Interviewer: The target is an antitoxin from Actinomycetes: MKTVPLTEAKDKLSALVDEADTTHEIIQITRHGRVAAVIMSADDLESLNETLHALRTRASPRSSSRPTPTTRPATPSAARRFASAMA

The starting minibinder is: MAKPVFTRIEERVDGVRIYQFYISDGDSGRVVRAIALVVLDDDPEIEELVRAAERWADDVVEELS

Predicted complex (target, then binder):
Amino acid sequence: MKTVPLTEAKDKLSALVDEADTTHEIIQITRHGRVAAVIMSADDLESLNETLHALRTRASPRSSSRPTPTTRPATPSAARRFASAMA
Amino acid sequence: MAKPVFTRIEERVDGVRIYQFYISDGDSGRVVRAIALVVLDDDPEIEELVRAAERWADDVVEELS
């Protein structure tokens, strides 16, 4: 994971995009010490969505034929969970 | 490559904007470049990043043409 200030990201966006695409690095773009944006491979983002979709499918009553404690309500979408994990 | 195709997908999920930029081979449909930009802040300076990503995509399309 790599962190780049916004002013640098604006100047070097092409290089940052190439880096994320080729190395699968997640690039955090910061502004005054806060993460304001993230560049990542679209394949990596889609893989996250597929994993969360699979978990949502498993959360349907696949296991309801056996007594299993009720898990917590479904959490917010992948993008929100992803953003929290990146902070 | 013949006829590169640029596609931009914008999605908003729980207040977070996700941009996906795809550049694919128009003949085969094979994705040549694919990048995601996840925006957490709607500041005008961040919008400059979106425009810069679009310029990057346009440059790639021109290079591949």

Designer: All structures and binding outcomes here are computed predictions rather than measurements.

Interviewer: What does D14S+Y22H+L49M+A53T do?

Designer: It ranks level with the starting design, which remains the baseline. In the binder's helix, M49 keeps leucine's contacts with target L6, A9, K10 and I29 and adds L13, while H22 loses target A42. Gain and loss may cancel.

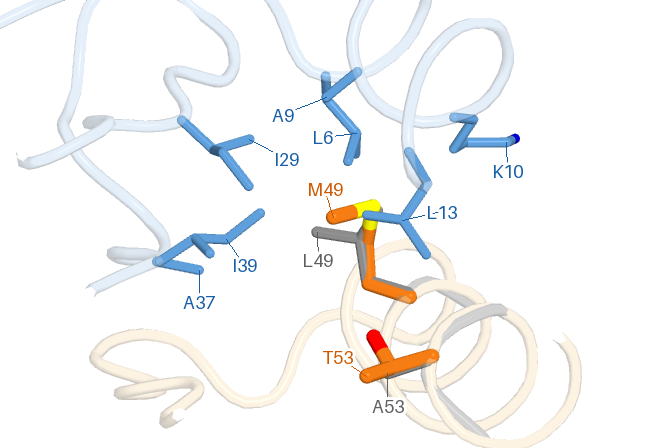
L49M and A53T near target L6, L13 and I29, with old side chains gray, new ones orange and target residues blue. Each close-up shows one of several predicted models, with close polar atoms joined by dashes; the text goes by what most predictions agree on, which may be fewer bonds.

Interviewer: And V16P+L49M?

Designer: That ranks lower. M49 covers much the same patch, and binder position 16 has no steady target contact. I suspect the proline, which lacks a backbone NH and may disturb the binder's second strand.

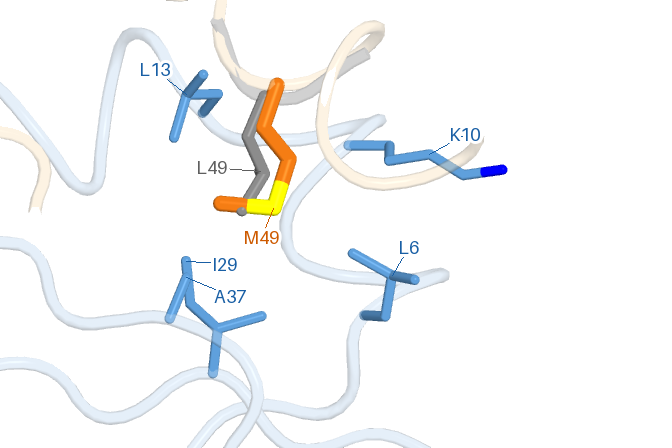
L49M beside target L6, K10, L13 and I29.

Interviewer: How about I18A+R33Q+L40F+L49A?

Designer: It is predicted to diminish binding. The binder's A49 only grazes the patch leucine filled, and Q33 trades salt bridges to target D18 and D21 for a hydrogen bond to D21. Those losses probably outweigh F40's wider contact with the target strand.

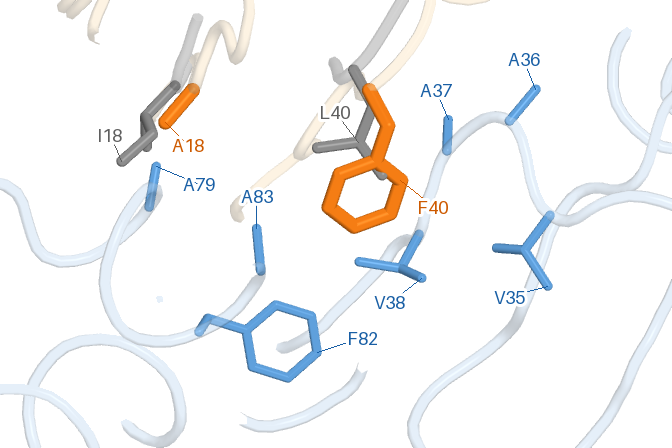
L40F and I18A with target V35 to V38 and A79.

Interviewer: What comes of G26A+A34S+I35A+A52M?

Designer: The ranking hardly moves. Shortening binder I35 gives up packing against target V17, A20, D21, I39 and M40. Possibly compensating, S34 forms a backbone hydrogen bond to target D21 and M52 reaches target K10.

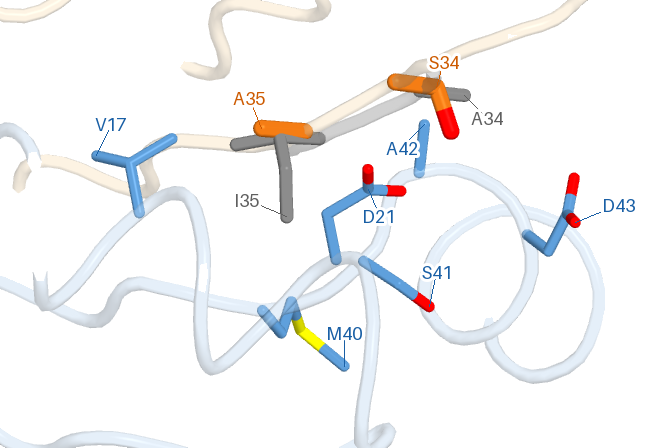
I35A and A34S near target V17, D21 and M40.

Interviewer: And Q20R+A34S+L37F+D41E?

Designer: It is predicted to boost binding and becomes the baseline. The pose shifts, with binder R20 and E41 forming salt bridges to target E46 and R34. S34 hydrogen-bonds to target D21, S41 and D43, and F37 settles against target L13 and I39. Each suits its surroundings, but none can be credited alone.

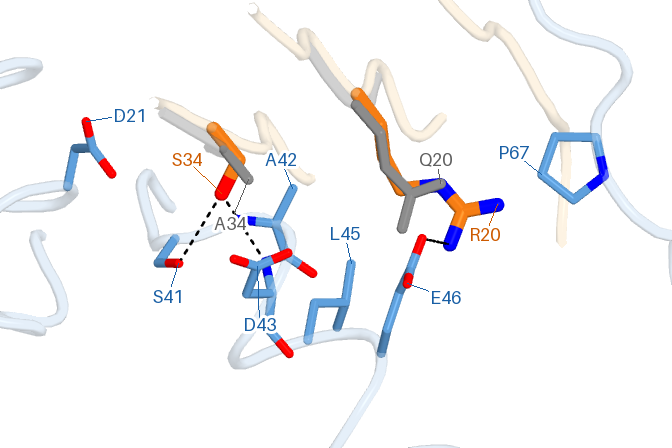
A34S and Q20R with target D21, S41, D43 and E46.

Interviewer: What follows from F21L+R33Y+I35P+I46T?

Designer: That design is inferior by the score. Uncharged Y33 cannot form salt bridges with target D18 and D21. P35 retains only target V17 and D21, and the smaller, polar T46 pulls away from target L6 and A36. Both charge pairing and hydrophobic coverage decline.

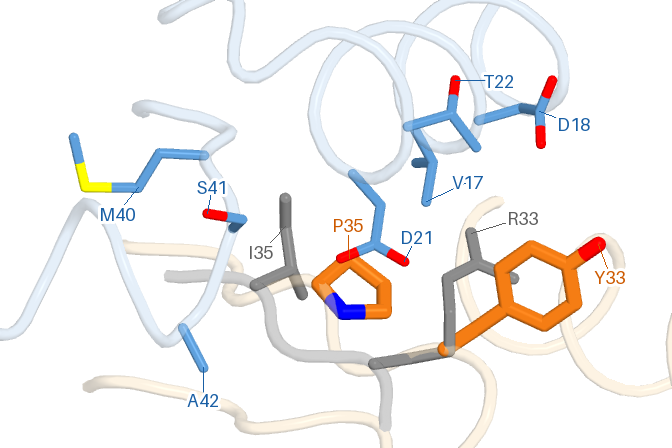
I35P and R33Y near target V17, D18 and D21.

Interviewer: How does R33P+A52L fare?

Designer: It ranks lower. P33 still touches target D21, but both salt bridges disappear, and proline fits poorly in a strand. L52's contact with target K10 apparently cannot compensate.

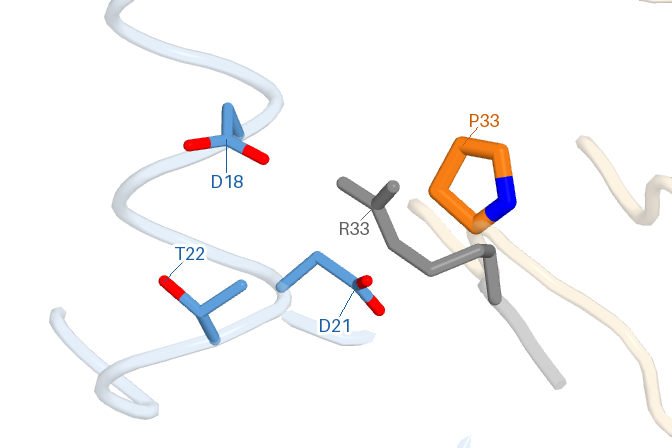
R33P beside target D18, D21 and T22.

Interviewer: What about K3E+V13M+D43F+L49F?

Designer: It is superior by the score and is carried forward. Binder F49 lies against target L6, L13, I29 and I39. F43 exchanges a salt bridge with target R31 for packing on L6, R31, A36 and A37. Positions 3 and 13 stay clear of the target, so greater hydrophobic burial is a plausible cause.

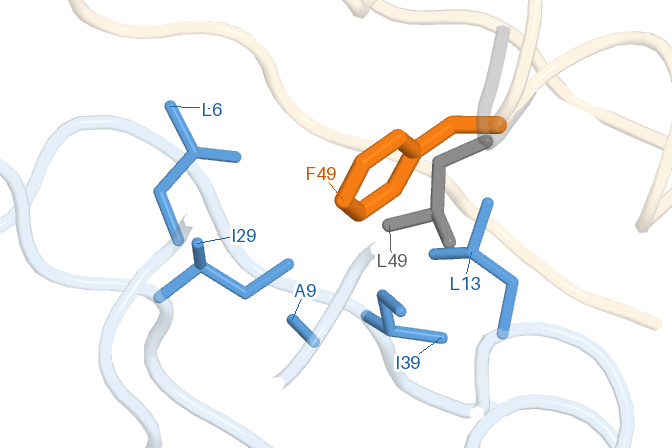
L49F among target L6, L13, I29 and I39.

Interviewer: And E10L+R33L+A52M+A53V?

Designer: It ranks far lower. L33 loses the salt bridge to target D21, and neighboring S34 loses its hydrogen bonds to the target backbone at A42 and D43. M52 adds target K10, but V53 makes only glancing contact. The lost polar interactions may matter most.

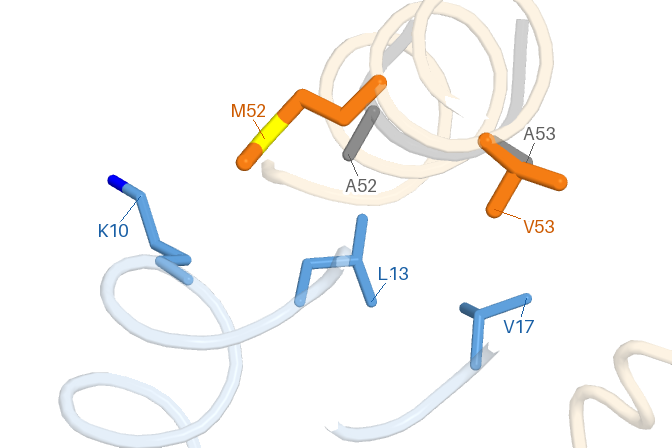
A52M and A53V near target K10, L13 and V17.

Interviewer: What happens with D14G+F37L+E41D+E45R?

Designer: The combination is predicted to be harmful. Binder E45 had paired with target K10, whereas arginine puts like charges together. L37 also loosens the packing on target A37 and I39. D41 keeps its backbone bond to target A36, making it a less likely cause.

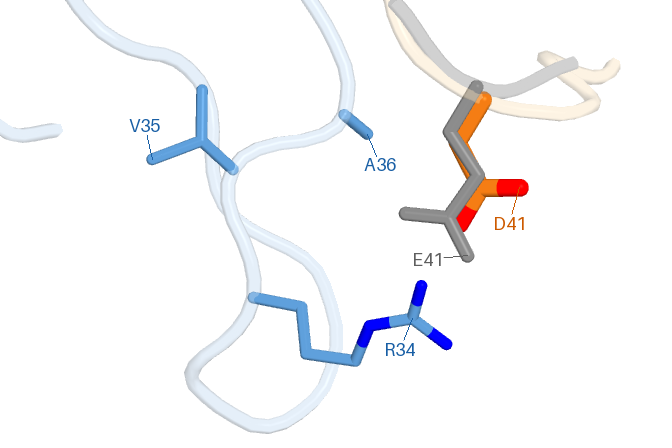
E41D beside target R34, V35 and A36.

Interviewer: How about E10D+V31A+R33D+L40A?

Designer: It falls below the baseline. D33 faces target D21 with the same charge, replacing attraction with probable repulsion. Binder A40 keeps its backbone bond to target A36 but no longer covers V35 and A36, and E41 detaches too.

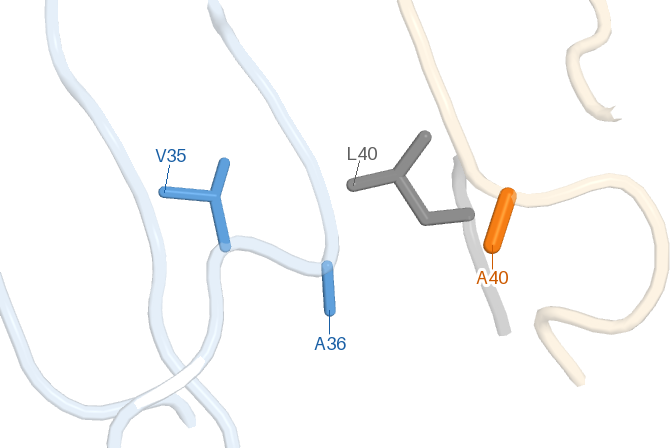
L40A beside target V35 and A36.

Interviewer: And I35A+V38I?

Designer: The pair is inferior by the score. A35 sheds packing on target V17, A20 and D21. Binder I38 keeps its backbone pairing with target V38 and gains contact with M40 and L45. However, the pose shifts and binder F49 loses target I39, so the added bulk may displace other contacts.

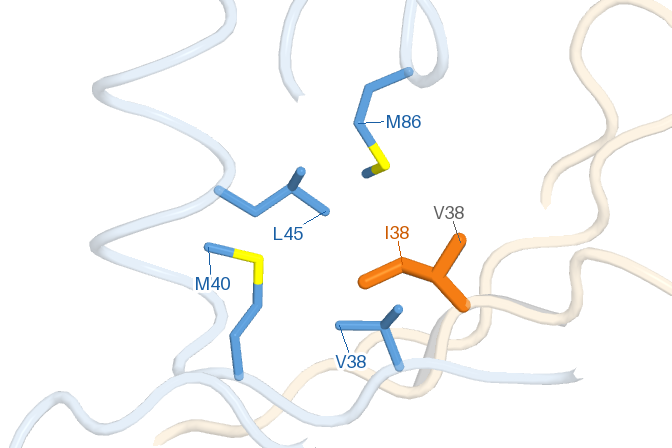
V38I near target V38, M40 and L45.

Interviewer: What does I35A+A53I give?

Designer: It is predicted to be harmless, with no gain, so the baseline stays. A35 loses the same packing and the pose again shifts, while I53 reaches target L13. Either that contact compensates, or V38I was the previous design's main liability.

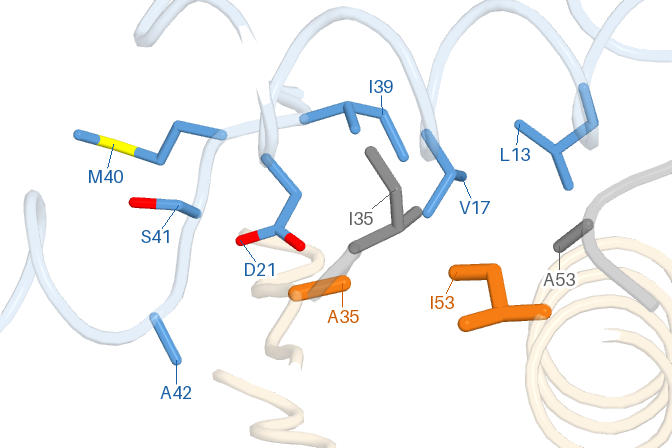
I35A and A53I with target L13, V17 and D21.

Interviewer: And I35N+E45L?

Designer: It is predicted to diminish binding sharply. No reliable pose emerges, so the new contacts are unknown. I infer that polar asparagine may suit target V17 and A20 poorly, while leucine cannot replace the salt bridge to target K10.

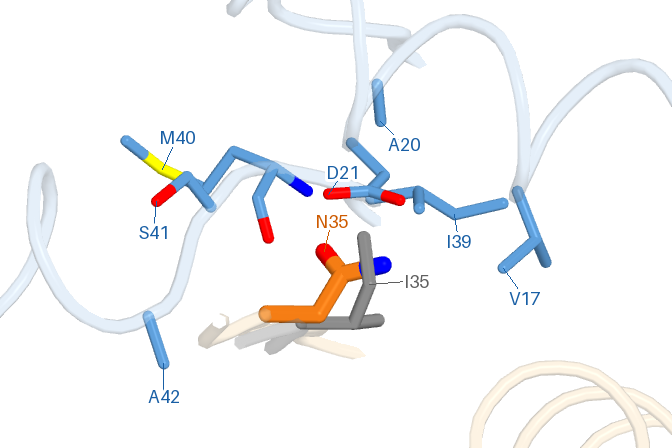
I35N overlaid on the baseline pose near target V17, A20 and D21.

Interviewer: How does I9K+Y22V+V39A+E45D compare?

Designer: It ranks about the same and is not kept. D45 preserves the salt bridge to target K10, suggesting charge matters more than length here. V22 loses target A42 and E46 at no evident net cost, and binder positions 9 and 39 contribute little contact either way.

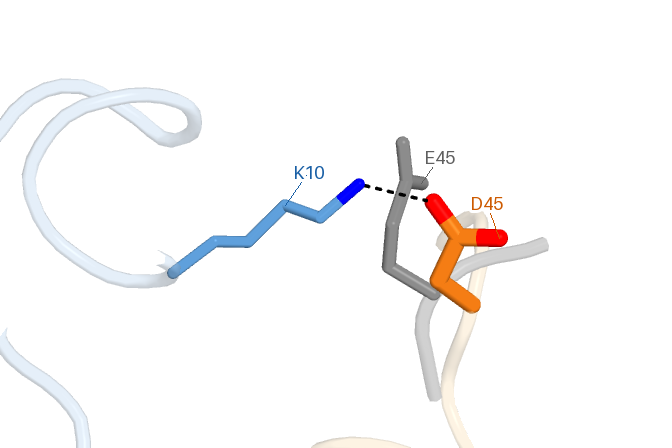
E45D beside target K10.

Interviewer: What about F37L+V38I+F43D+F49L?

Designer: It ranks lower. Three binder phenylalanines revert to their starting residues. L37 loosens against target I39, L49 loses it, and D43 gives up hydrophobic packing while regaining its salt bridge to target R31. Thinner packing could explain this, though V38I is present too.

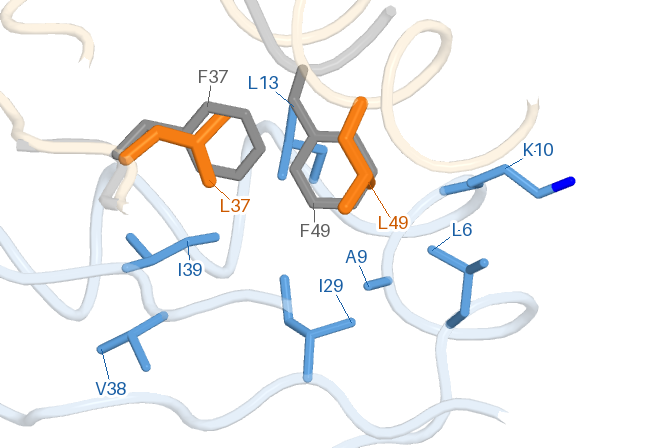
F49L and F37L near target L6, L13, I29 and I39.

Interviewer: And V38I+F49L?

Designer: That is predicted to be very harmful. The pose shifts, I38 meets target M40 and L45, and L49 holds only target L6 and K10, abandoning L13, I29 and I39. The previous design has both substitutions yet suffers less, perhaps because its leucine still reaches L13 and I29.

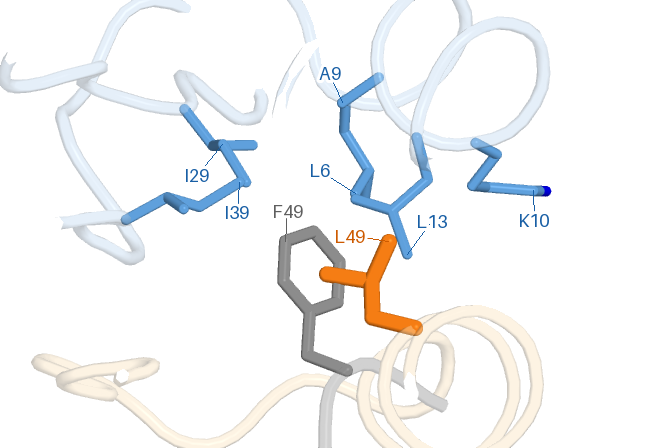
F49L with target L6, K10, L13, I29 and I39.

Interviewer: What comes of F6M+R12D+F37I+W56K?

Designer: It is far inferior by the score. K56 gains a salt bridge to target D18 and still touches V17, but loses tryptophan's packing and hydrogen bond at D21. I37 only skims target I39. Losing these broad aromatic surfaces probably costs more than the charge pair returns.

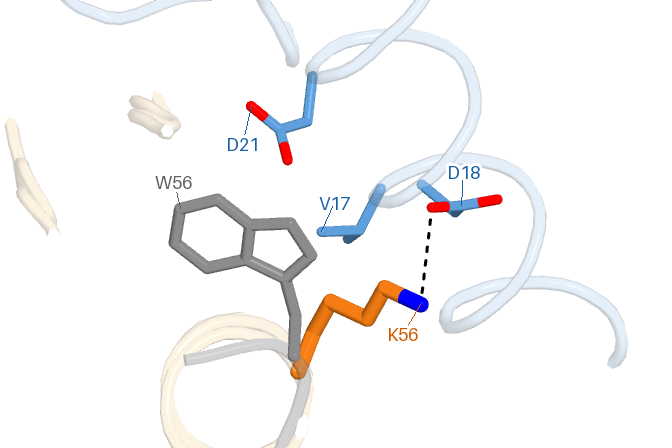
W56K near target V17, D18 and D21.

Interviewer: And E10M+F43S?

Designer: It ranks higher and becomes the baseline. The contacts don't readily explain why: S43 surrenders phenylalanine's packing, and M10 only brushes target P67 and T68. The pose shifts, though, bringing binder F37 onto target L13 and A36 onto target M40, while R33 switches from target D21 to D18.

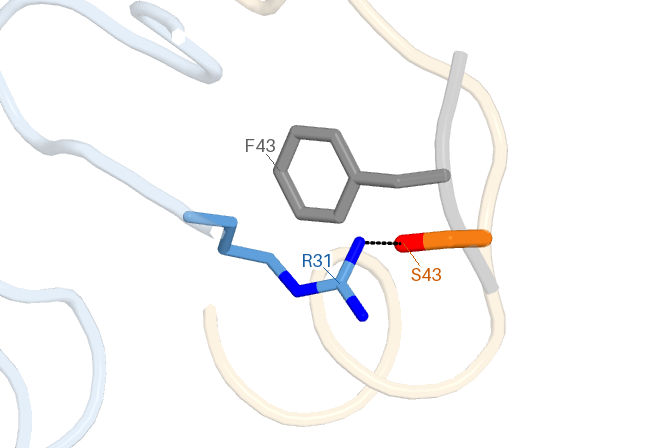
F43S beside target R31.

Interviewer: Which design is best overall?

Designer: That last one, which ranks far higher than the start. It carries K3E+E10M+V13M+Q20R+A34S+L37F+D41E+D43S+L49F, and its modelled interface is confident. Its sequence is: MAEPVFTRIMERMDGVRIYRFYISDGDSGRVVRSIAFVVLEDSPEIEEFVRAAERWADDVVEELS

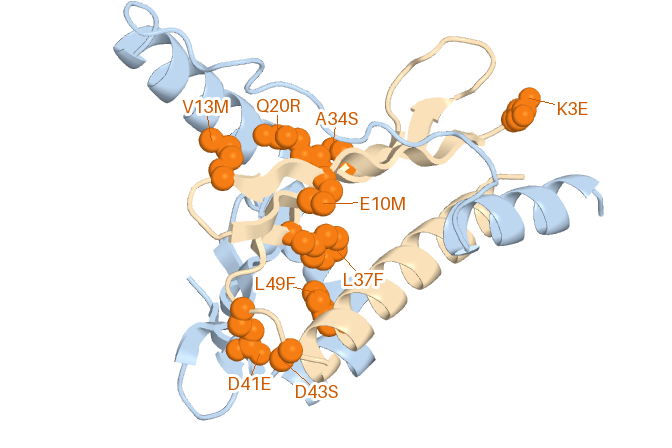
The final complex, with the target pale blue, the binder pale orange and side chains differing from the start as orange spheres.

Interviewer: What does this target want from a binder?

Designer: The predictions favor a strand paired with the target's, using the backbones of binder A36, V38 and L40 against target M40, V38 and A36. Beside it, they favor large hydrophobic side chains: binder F37, I46, F49 and W56 cover the surface around target L6, L13, V17, I29 and I39. Position 43 need not be aromatic.

At the edges, they favor complementary charges: binder R33 toward target D18 or D21, R20 toward target E46, and acidic residues at 41, 45 and 48 toward target R31 and K10.

They disfavor designs that replace R33, remove the negative charge at 45, put proline in a strand, enlarge V38 or shrink the aromatics at 37, 49 and 56. Position 35 can tolerate alanine in some combinations, while asparagine looks risky. Because substitutions always come in groups here, each single-position preference is an inference.